The target is a helix-turn-helix (HTH) domain-containing protein from Anaerostipes. The site combines helical surface, short strands and the loops around them.

Target sequence: MKRRSTEIMQAILRSKENDISAKQFMSRYDISRRTLKNDINEINDFLKTISMEEILITEDGSFKFGGGCLTEKQ

The binder is a nanobody, with binding loops CDR1, CDR2 and CDR3. Numbering is sequential along each chain.

Starting binder sequence: QVQLVESGGGLVQPGGSLRLSCAASRSVSRFVYMGWYRQAPGKERESVASHYVLGPIEYADSVKGRFTISRDNAKNTVYLQMNSLKPEDTAVYYCTTREMSRRSNSWGQGTQVTVSS

Co-folded model of the target and the binder:
Amino acid sequence: MKRRSTEIMQAILRSKENDISAKQFMSRYDISRRTLKNDINEINDFLKTISMEEILITEDGSFKFGGGCLTEKQ
Amino acid sequence: QVQLVESGGGLVQPGGSLRLSCAASRSVSRFVYMGWYRQAPGKERESVASHYVLGPIEYADSVKGRFTISRDNAKNTVYLQMNSLKPEDTAVYYCTTREMSRRSNSWGQGTQVTVSS
């Protein structure tokens, strides 16, 4: 997984107050919305491998866990 | 809002083992943080084991090599395996978790562990 995607994932998962937005990442990394979405897709592929729910971008540009995921014995 | 219920505590002799369970009312696949704390009478609550999902598992020095934290997504449960128990491990053990974008942890009511001959 790309370094940028790793950094974005870590920032989102460590957030304690829903204060992280898509706009902040686009400005911080100088990337388009399409590029950010591609990064989120890469992050979600990784999250699936560790049995975590996927991350969704909300309509207001914040992040949340989505629906359920398939569970596996660890 | 997440409900956590600990179980598996009890009275055990020194050198014995116990496995604590923490049943969650939501999927453990949503927990970015899972931990076990303990509080002995007259003492402050202390961290025993903790796991941030992208980081290493951390243990208190006093329990390293003896205690193991884990989770089972299918059973929606977090575990603490406790081996080689000592009288100083006697305490109420609390499960704690946090979801993404939450300011504070959720806590269980605790389960008593007593290590005595």

All structures and binding effects here are computed, and none has been tested by experiment. Each design mutates the running best, initially the starting binder, and only improvements carry forward.

## Isoleucine at 31

If you try Phe31 to Ile in the binder, what would you anticipate for binding? A large predicted decline. In CDR1, Phe31 only grazes the target's Met52, yet the variant cannot be placed reliably. The contacts do not explain this.

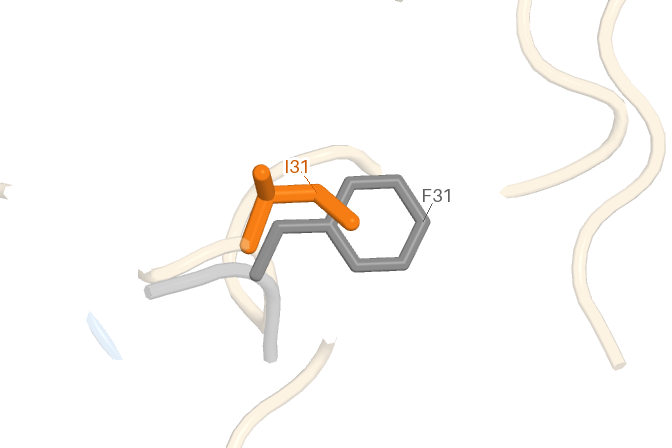
Phe31 to Ile, with no target residue near enough to draw; close-ups show old side chains gray, new ones orange and target residues blue. Here and below, any dashes link polar atoms that lie close in one sampled model; only those that persist from model to model count as bonds in the text.

## Tryptophan at 103

True or false: Arg103 to Trp weakens predicted binding. True, greatly. This CDR3 arginine forms a salt bridge with the target's Glu17 and a backbone hydrogen bond with Lys16. Neutral tryptophan cannot pair charges, which may be why the binding mode becomes uncertain.

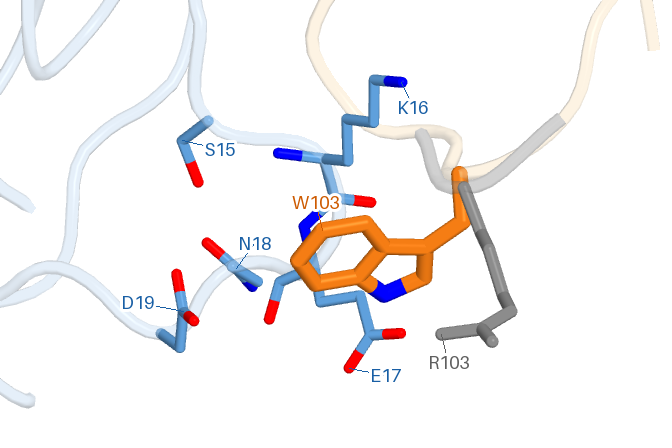
Arg103 to Trp, overlaid on the earlier pose, beside target residues Ser15 to Asp19.

## Positions 29 and 98

Is the variant with Ser29 to His and Arg98 to Glu stronger or weaker than the running best? Far weaker, by prediction, with no dependable placement. Ser29 in CDR1 meets the target's Met52 and Glu53, while Arg98 in CDR3 meets Ser15 and Lys16. Either added bulk or reversed charge could be responsible.

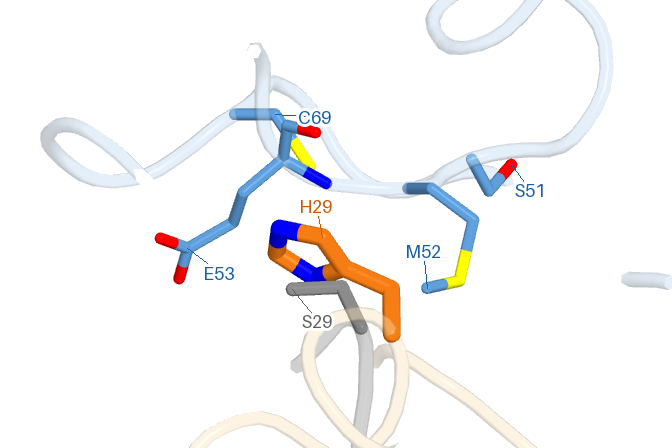
Ser29 to His, overlaid on the earlier pose, near target Met52 and Glu53.

## Across CDR1 and CDR3

Would Ser29 to Asn, Arg30 to Thr, Val32 to Ile and Ser101 to Tyr together hurt binding? No, they are predicted to help, and this becomes the running best.

Tyr101 keeps serine's backbone hydrogen bond with the target's Ser15, spreads against Ser15, Glu17 and Phe63, and hydrogen-bonds to the Phe63 backbone. Asn29 adds a hydrogen bond to target Glu53, Thr30 gives up a salt bridge there, and Ile32 keeps valine's contacts. Arg98 and Arg103 lose hydrogen bonds. No mutation can be credited alone.

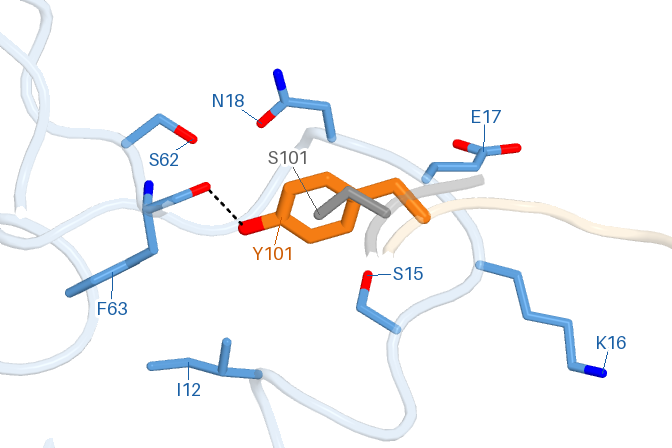
Ser101 to Tyr among target Ser15, Glu17, Asn18 and Phe63.

## Asparagine at 31

Is Phe31 to Asn predicted to improve on the running best? No, it is a large step backward, with no trustworthy placement. Since Phe31 hardly reaches the target, its role may be to shape CDR1.

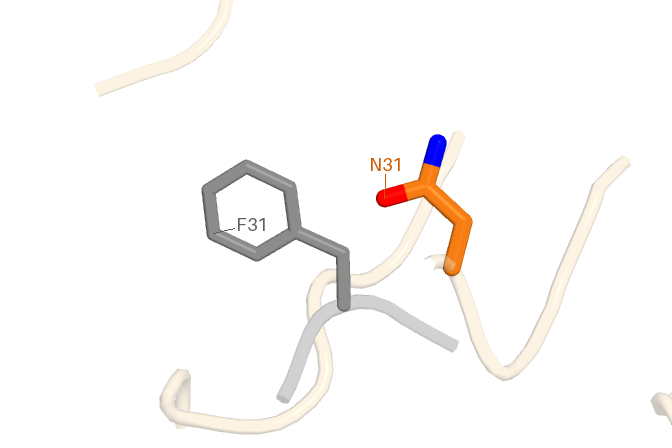
Phe31 to Asn, with no target residue near enough to draw.

## Leucine at 30

For Thr30 to Leu, which way does predicted binding move? Sharply downward, and the binder's placement becomes unclear. Thr30 rests against the target's Glu53 and Phe65. The longer arginine also fitted here, so leucine's shape or lack of polarity is a likelier problem than length.

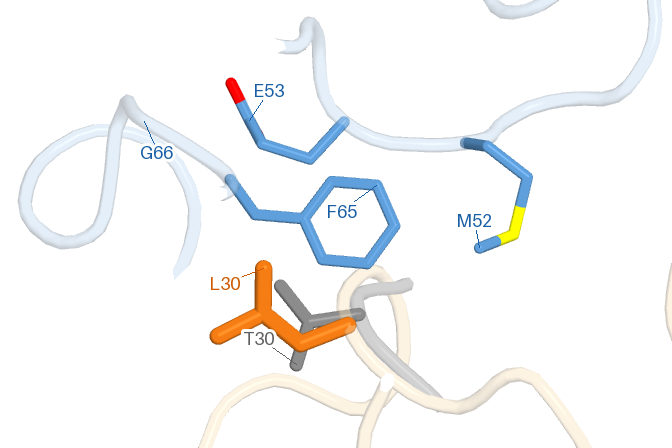
Thr30 to Leu, overlaid on the earlier pose, near target Glu53 and Phe65.

## Lysine at 98

What would you expect from Arg98 to Lys? A large decline in predicted binding. Arg98 now sits near the target's like-charged Lys16, whereas lysine makes no lasting contact. The binder's Tyr101 also loses its backbone bond to target Ser15, suggesting that arginine helps position CDR3.

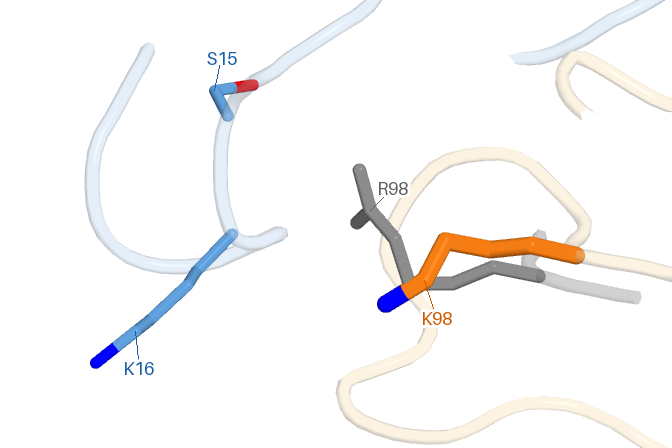
Arg98 to Lys beside target Ser15 and Lys16.

## Across all three loops

True or false: combining Asn29 to Ser, Thr30 to Arg, Tyr52 to Leu and Tyr101 to Leu weakens predicted binding. True, severely, and no reliable arrangement emerges. The first two restore starting residues, and Tyr52 in CDR2 only brushes the target. Losing Tyr101's broad contact is a plausible but unisolated cause.

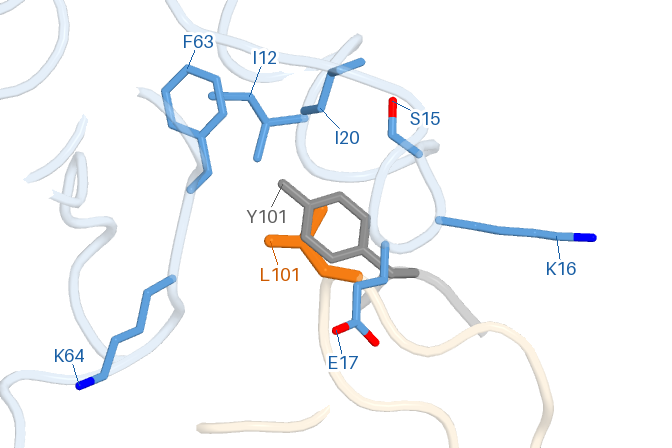
Tyr101 to Leu near target Ser15, Glu17 and Phe63.

## Positions 52 and 101

Does Tyr52 to Glu with Tyr101 to Leu give a stronger or weaker binder? A much weaker one, in the model. Glu52 gains a salt bridge with the target's Arg14. Leu101, however, loses target Phe63 and Asn18, and its backbone bond shifts from Ser15 to Glu17.

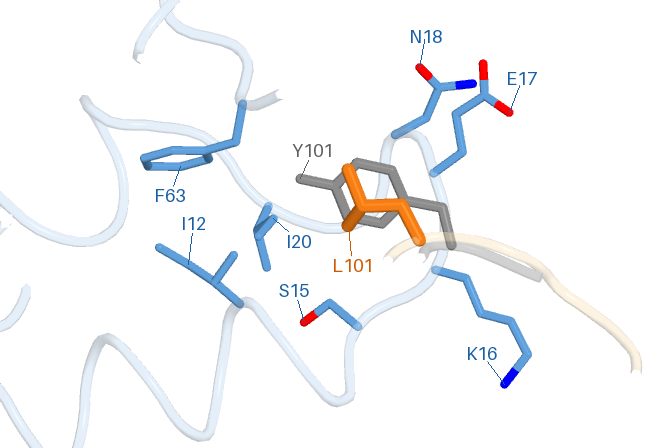
Tyr101 to Leu with target Ser15, Lys16, Glu17 and Phe63.

## Glutamate at 101

Would Tyr101 to Glu hurt binding? Yes, it is predicted to hurt badly, leaving the binding mode unresolved. Glutamate removes the ring lying against the target's Phe63 and probably brings negative charge close to its Glu17.

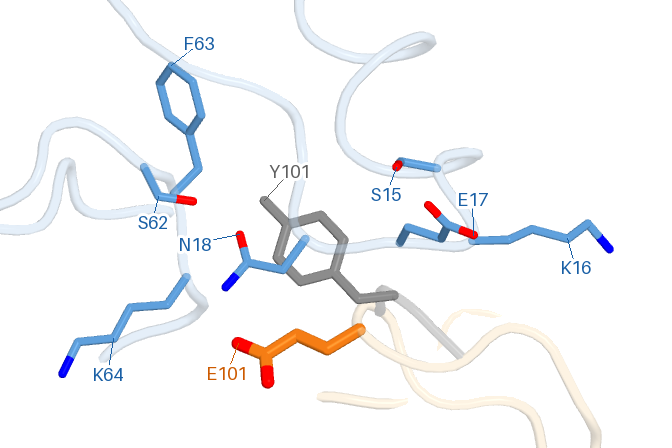
Tyr101 to Glu, overlaid on the earlier pose, near target Glu17 and Phe63.

## Serine at 54

Is Leu54 to Ser a predicted improvement? No, a major step backward, without a credible placement. Leu54 in CDR2 nestles against Met9, Gln10 and Leu13 on a target helix. Small, polar serine presumably cannot cover this largely hydrophobic patch.

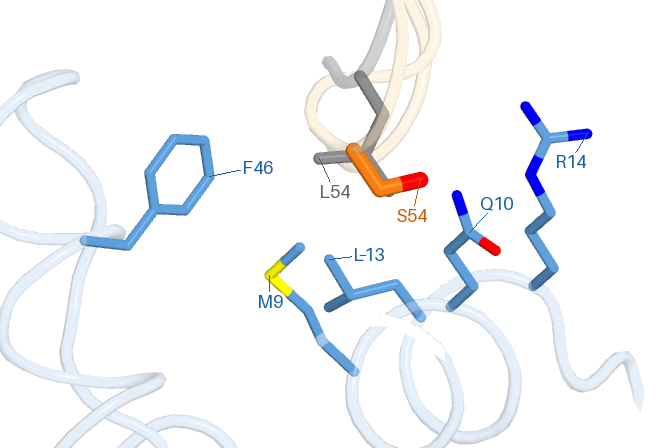
Leu54 to Ser beside target Met9, Gln10 and Leu13.

## Glutamate at 52

For Tyr52 to Glu alone, which way does predicted binding go? Upward, giving a new running best. A glancing contact with the target's Leu13 and Arg14 becomes a salt bridge with Arg14, though the binder's Asn29 loses its added hydrogen bond. This points to Leu101 as the liability in the earlier pairing.

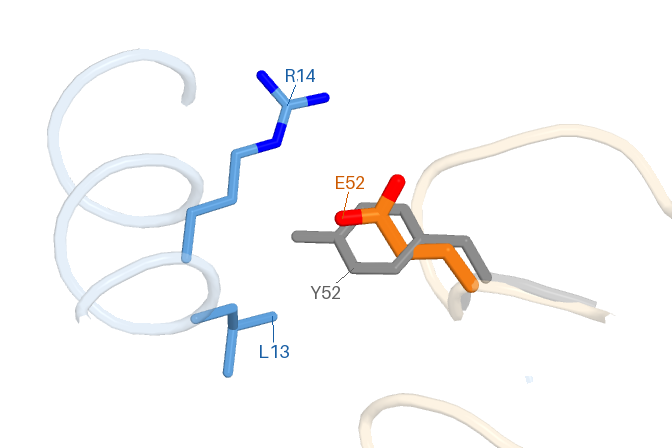
Tyr52 to Glu beside target Leu13 and Arg14.

## Valine at 32

If you try Ile32 to Val, what do you anticipate? A predicted improvement, and it carries forward. Both side chains touch the target's Leu13 and Phe65, but the binder's Tyr101 now also reaches target Ile20. The smaller residue may let the loops settle more closely.

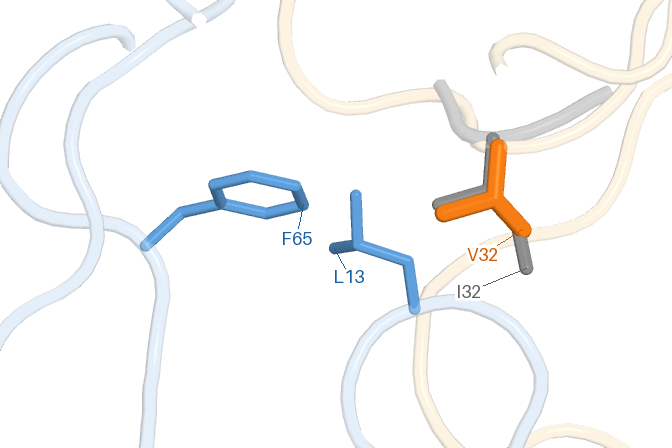
Ile32 to Val against target Leu13 and Phe65.

## Positions 27 and 31

True or false: Ser27 to Arg with Phe31 to Leu weakens predicted binding. False, it strengthens, and both mutations are kept.

In CDR1, Ser27 only skims the target's Gly68, while arginine reaches Leu70 and forms a salt bridge with Glu53. Leu31 stays peripheral, and the binder's Val32 and Met100 lose target Leu13 and Ile12, respectively. The salt bridge is a plausible source of the gain, but neither mutation is tested alone.

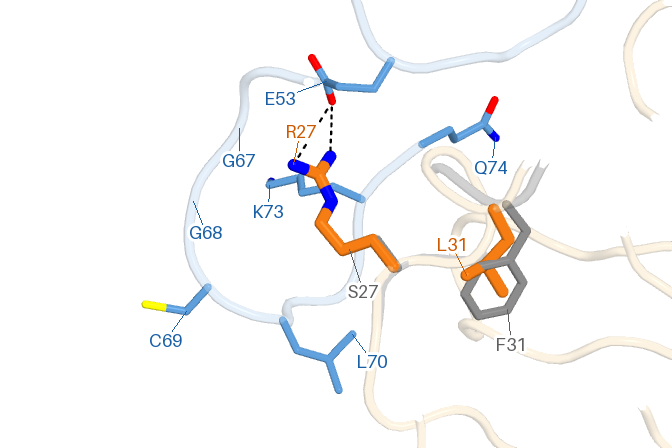
Ser27 to Arg and Phe31 to Leu, with target Glu53, Gly68 and Leu70.

## Tryptophan at 54

Is the Leu54 to Trp variant stronger or weaker than the running best? Weaker, by prediction. Tryptophan still covers the target's Met9, Gln10 and Leu13, and leans on Arg14, but loses leucine's backbone hydrogen bond there. The binder's Arg27, Asn29 and Glu52 also lose contacts, as though the bulky ring displaces it.

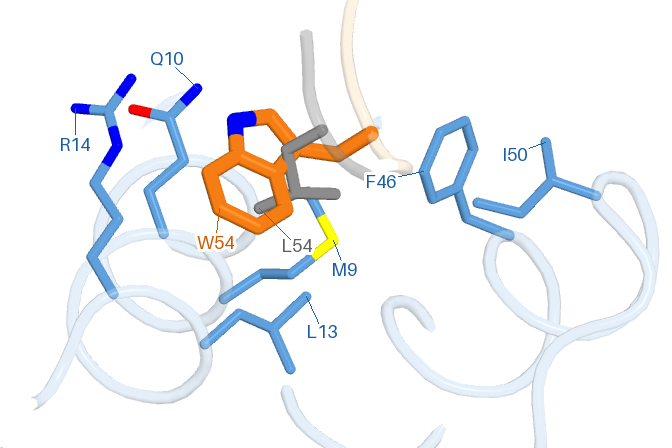
Leu54 to Trp against target Met9, Gln10, Leu13 and Arg14.

## Positions 30, 54, 100 and 102

Would Thr30 to Trp, Leu54 to Gly, Met100 to Phe and Arg102 to Trp hurt binding? Yes, heavily in the model, which finds no convincing placement. Glycine removes the side chain covering the target helix, and rings at 30 and 100 may crowd target Phe65. Arg102 has little contact to lose. The effects cannot be separated.

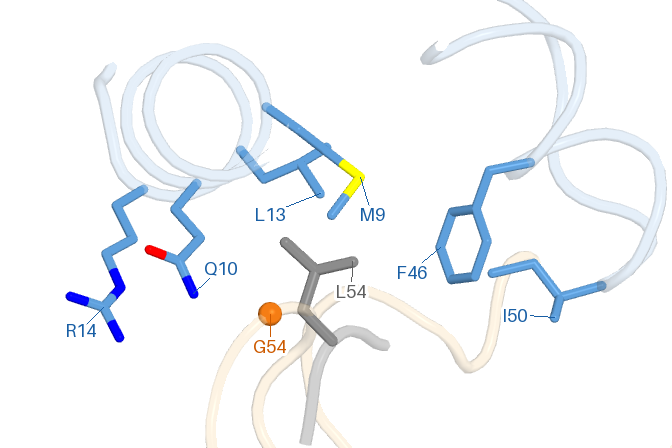
Leu54 to Gly near target Met9, Gln10 and Leu13.

## Positions 29, 31, 32 and 103

Do Asn29 to Gln, Leu31 to Ile, Val32 to Tyr and Arg103 to Ile improve predicted binding? No, it falls steeply and the placement is uncertain. Ile103 cannot form a salt bridge with the target's Glu17, Tyr32 may crowd Phe65, and Gln29 lengthens a side chain beside Met52. Ile31 already fared poorly alone, but blame here remains unassigned.

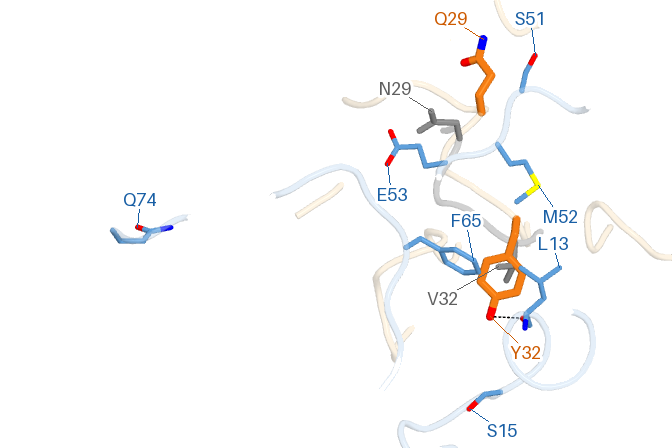
Asn29 to Gln and Val32 to Tyr near target Met52, Glu53 and Phe65.

## Positions 29 and 101

For Asn29 to Ser with Tyr101 to Leu, which way does predicted binding move? Downward. Ser29 keeps its contacts and adds a hydrogen bond to the target's Glu53. Leu101 touches only target Ile12 and Ile20, giving up the hydrogen bonds to Ser15 and Phe63, so it is the likelier cause.

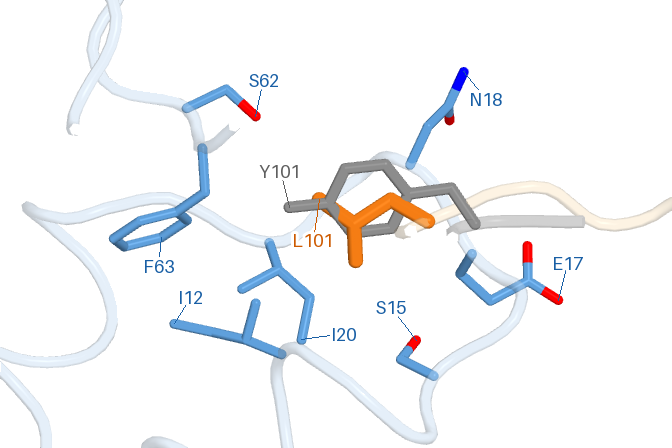
Tyr101 to Leu among target Ile12, Ser15, Ile20 and Phe63.

## Tyrosine at 54

What would you anticipate from Leu54 to Tyr? A large predicted decline. Tyrosine loses the target's Met9 and lies against Arg14, while the binder's Glu52 loses its salt bridge to that arginine. The ring seems to disrupt the neighboring charge pair.

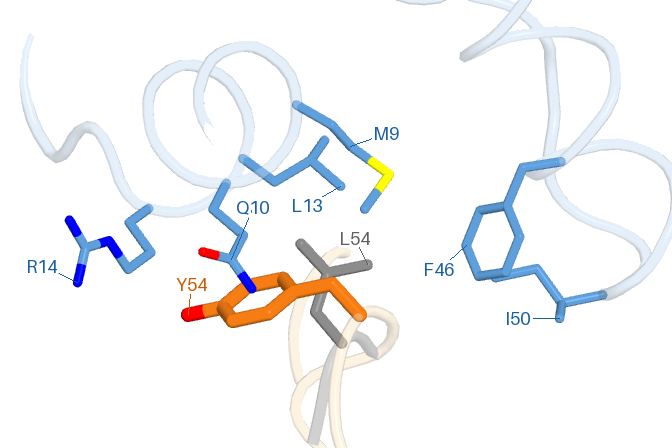
Leu54 to Tyr beside target Met9, Gln10, Leu13 and Arg14.

## What the target asks of a binder

The best design carries Ser27 to Arg, Ser29 to Asn, Arg30 to Thr, Phe31 to Leu, Tyr52 to Glu and Ser101 to Tyr. It is predicted to bind far better than the start, with a confidently modeled interface.

Final binder sequence: QVQLVESGGGLVQPGGSLRLSCAASRRVNTLVYMGWYRQAPGKERESVASHEVLGPIEYADSVKGRFTISRDNAKNTVYLQMNSLKPEDTAVYYCTTREMYRRSNSWGQGTQVTVSS

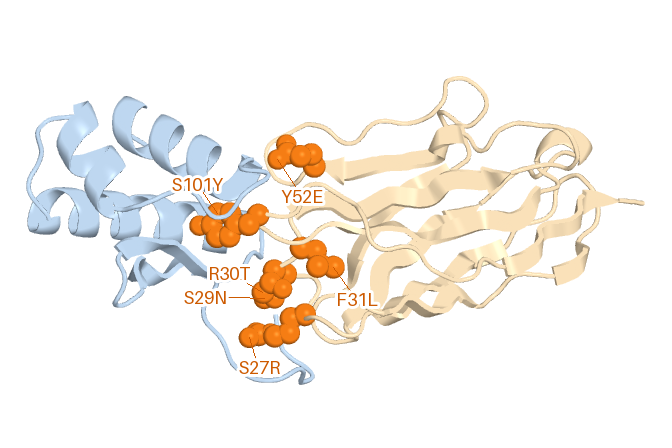
The final complex, with the target pale blue, the binder pale orange and side chains differing from the start as orange spheres.

The predictions favor a medium-sized hydrophobic leucine at binder position 54 against the target's Met9, Gln10 and Leu13, and tyrosine at 101, spanning the Ser15 loop and Phe63. Thr30, Val32 and Met100 surround the target's Phe65. Asn29 holds the target's Glu53 backbone, while framework Arg71 and Asn73 hydrogen-bond to the backbone just before it.

They also favor complementary charges: binder Glu52 with target Arg14, Arg103 with Glu17 and, less certainly, Arg27 with Glu53.

The predictions argue against tiny or aromatic residues at 54, leucine or glutamate at 101, leucine at 30 and tryptophan at 103. Even lysine at 98, or isoleucine or asparagine at 31, fares badly, so a position with little direct contact is not necessarily free to change.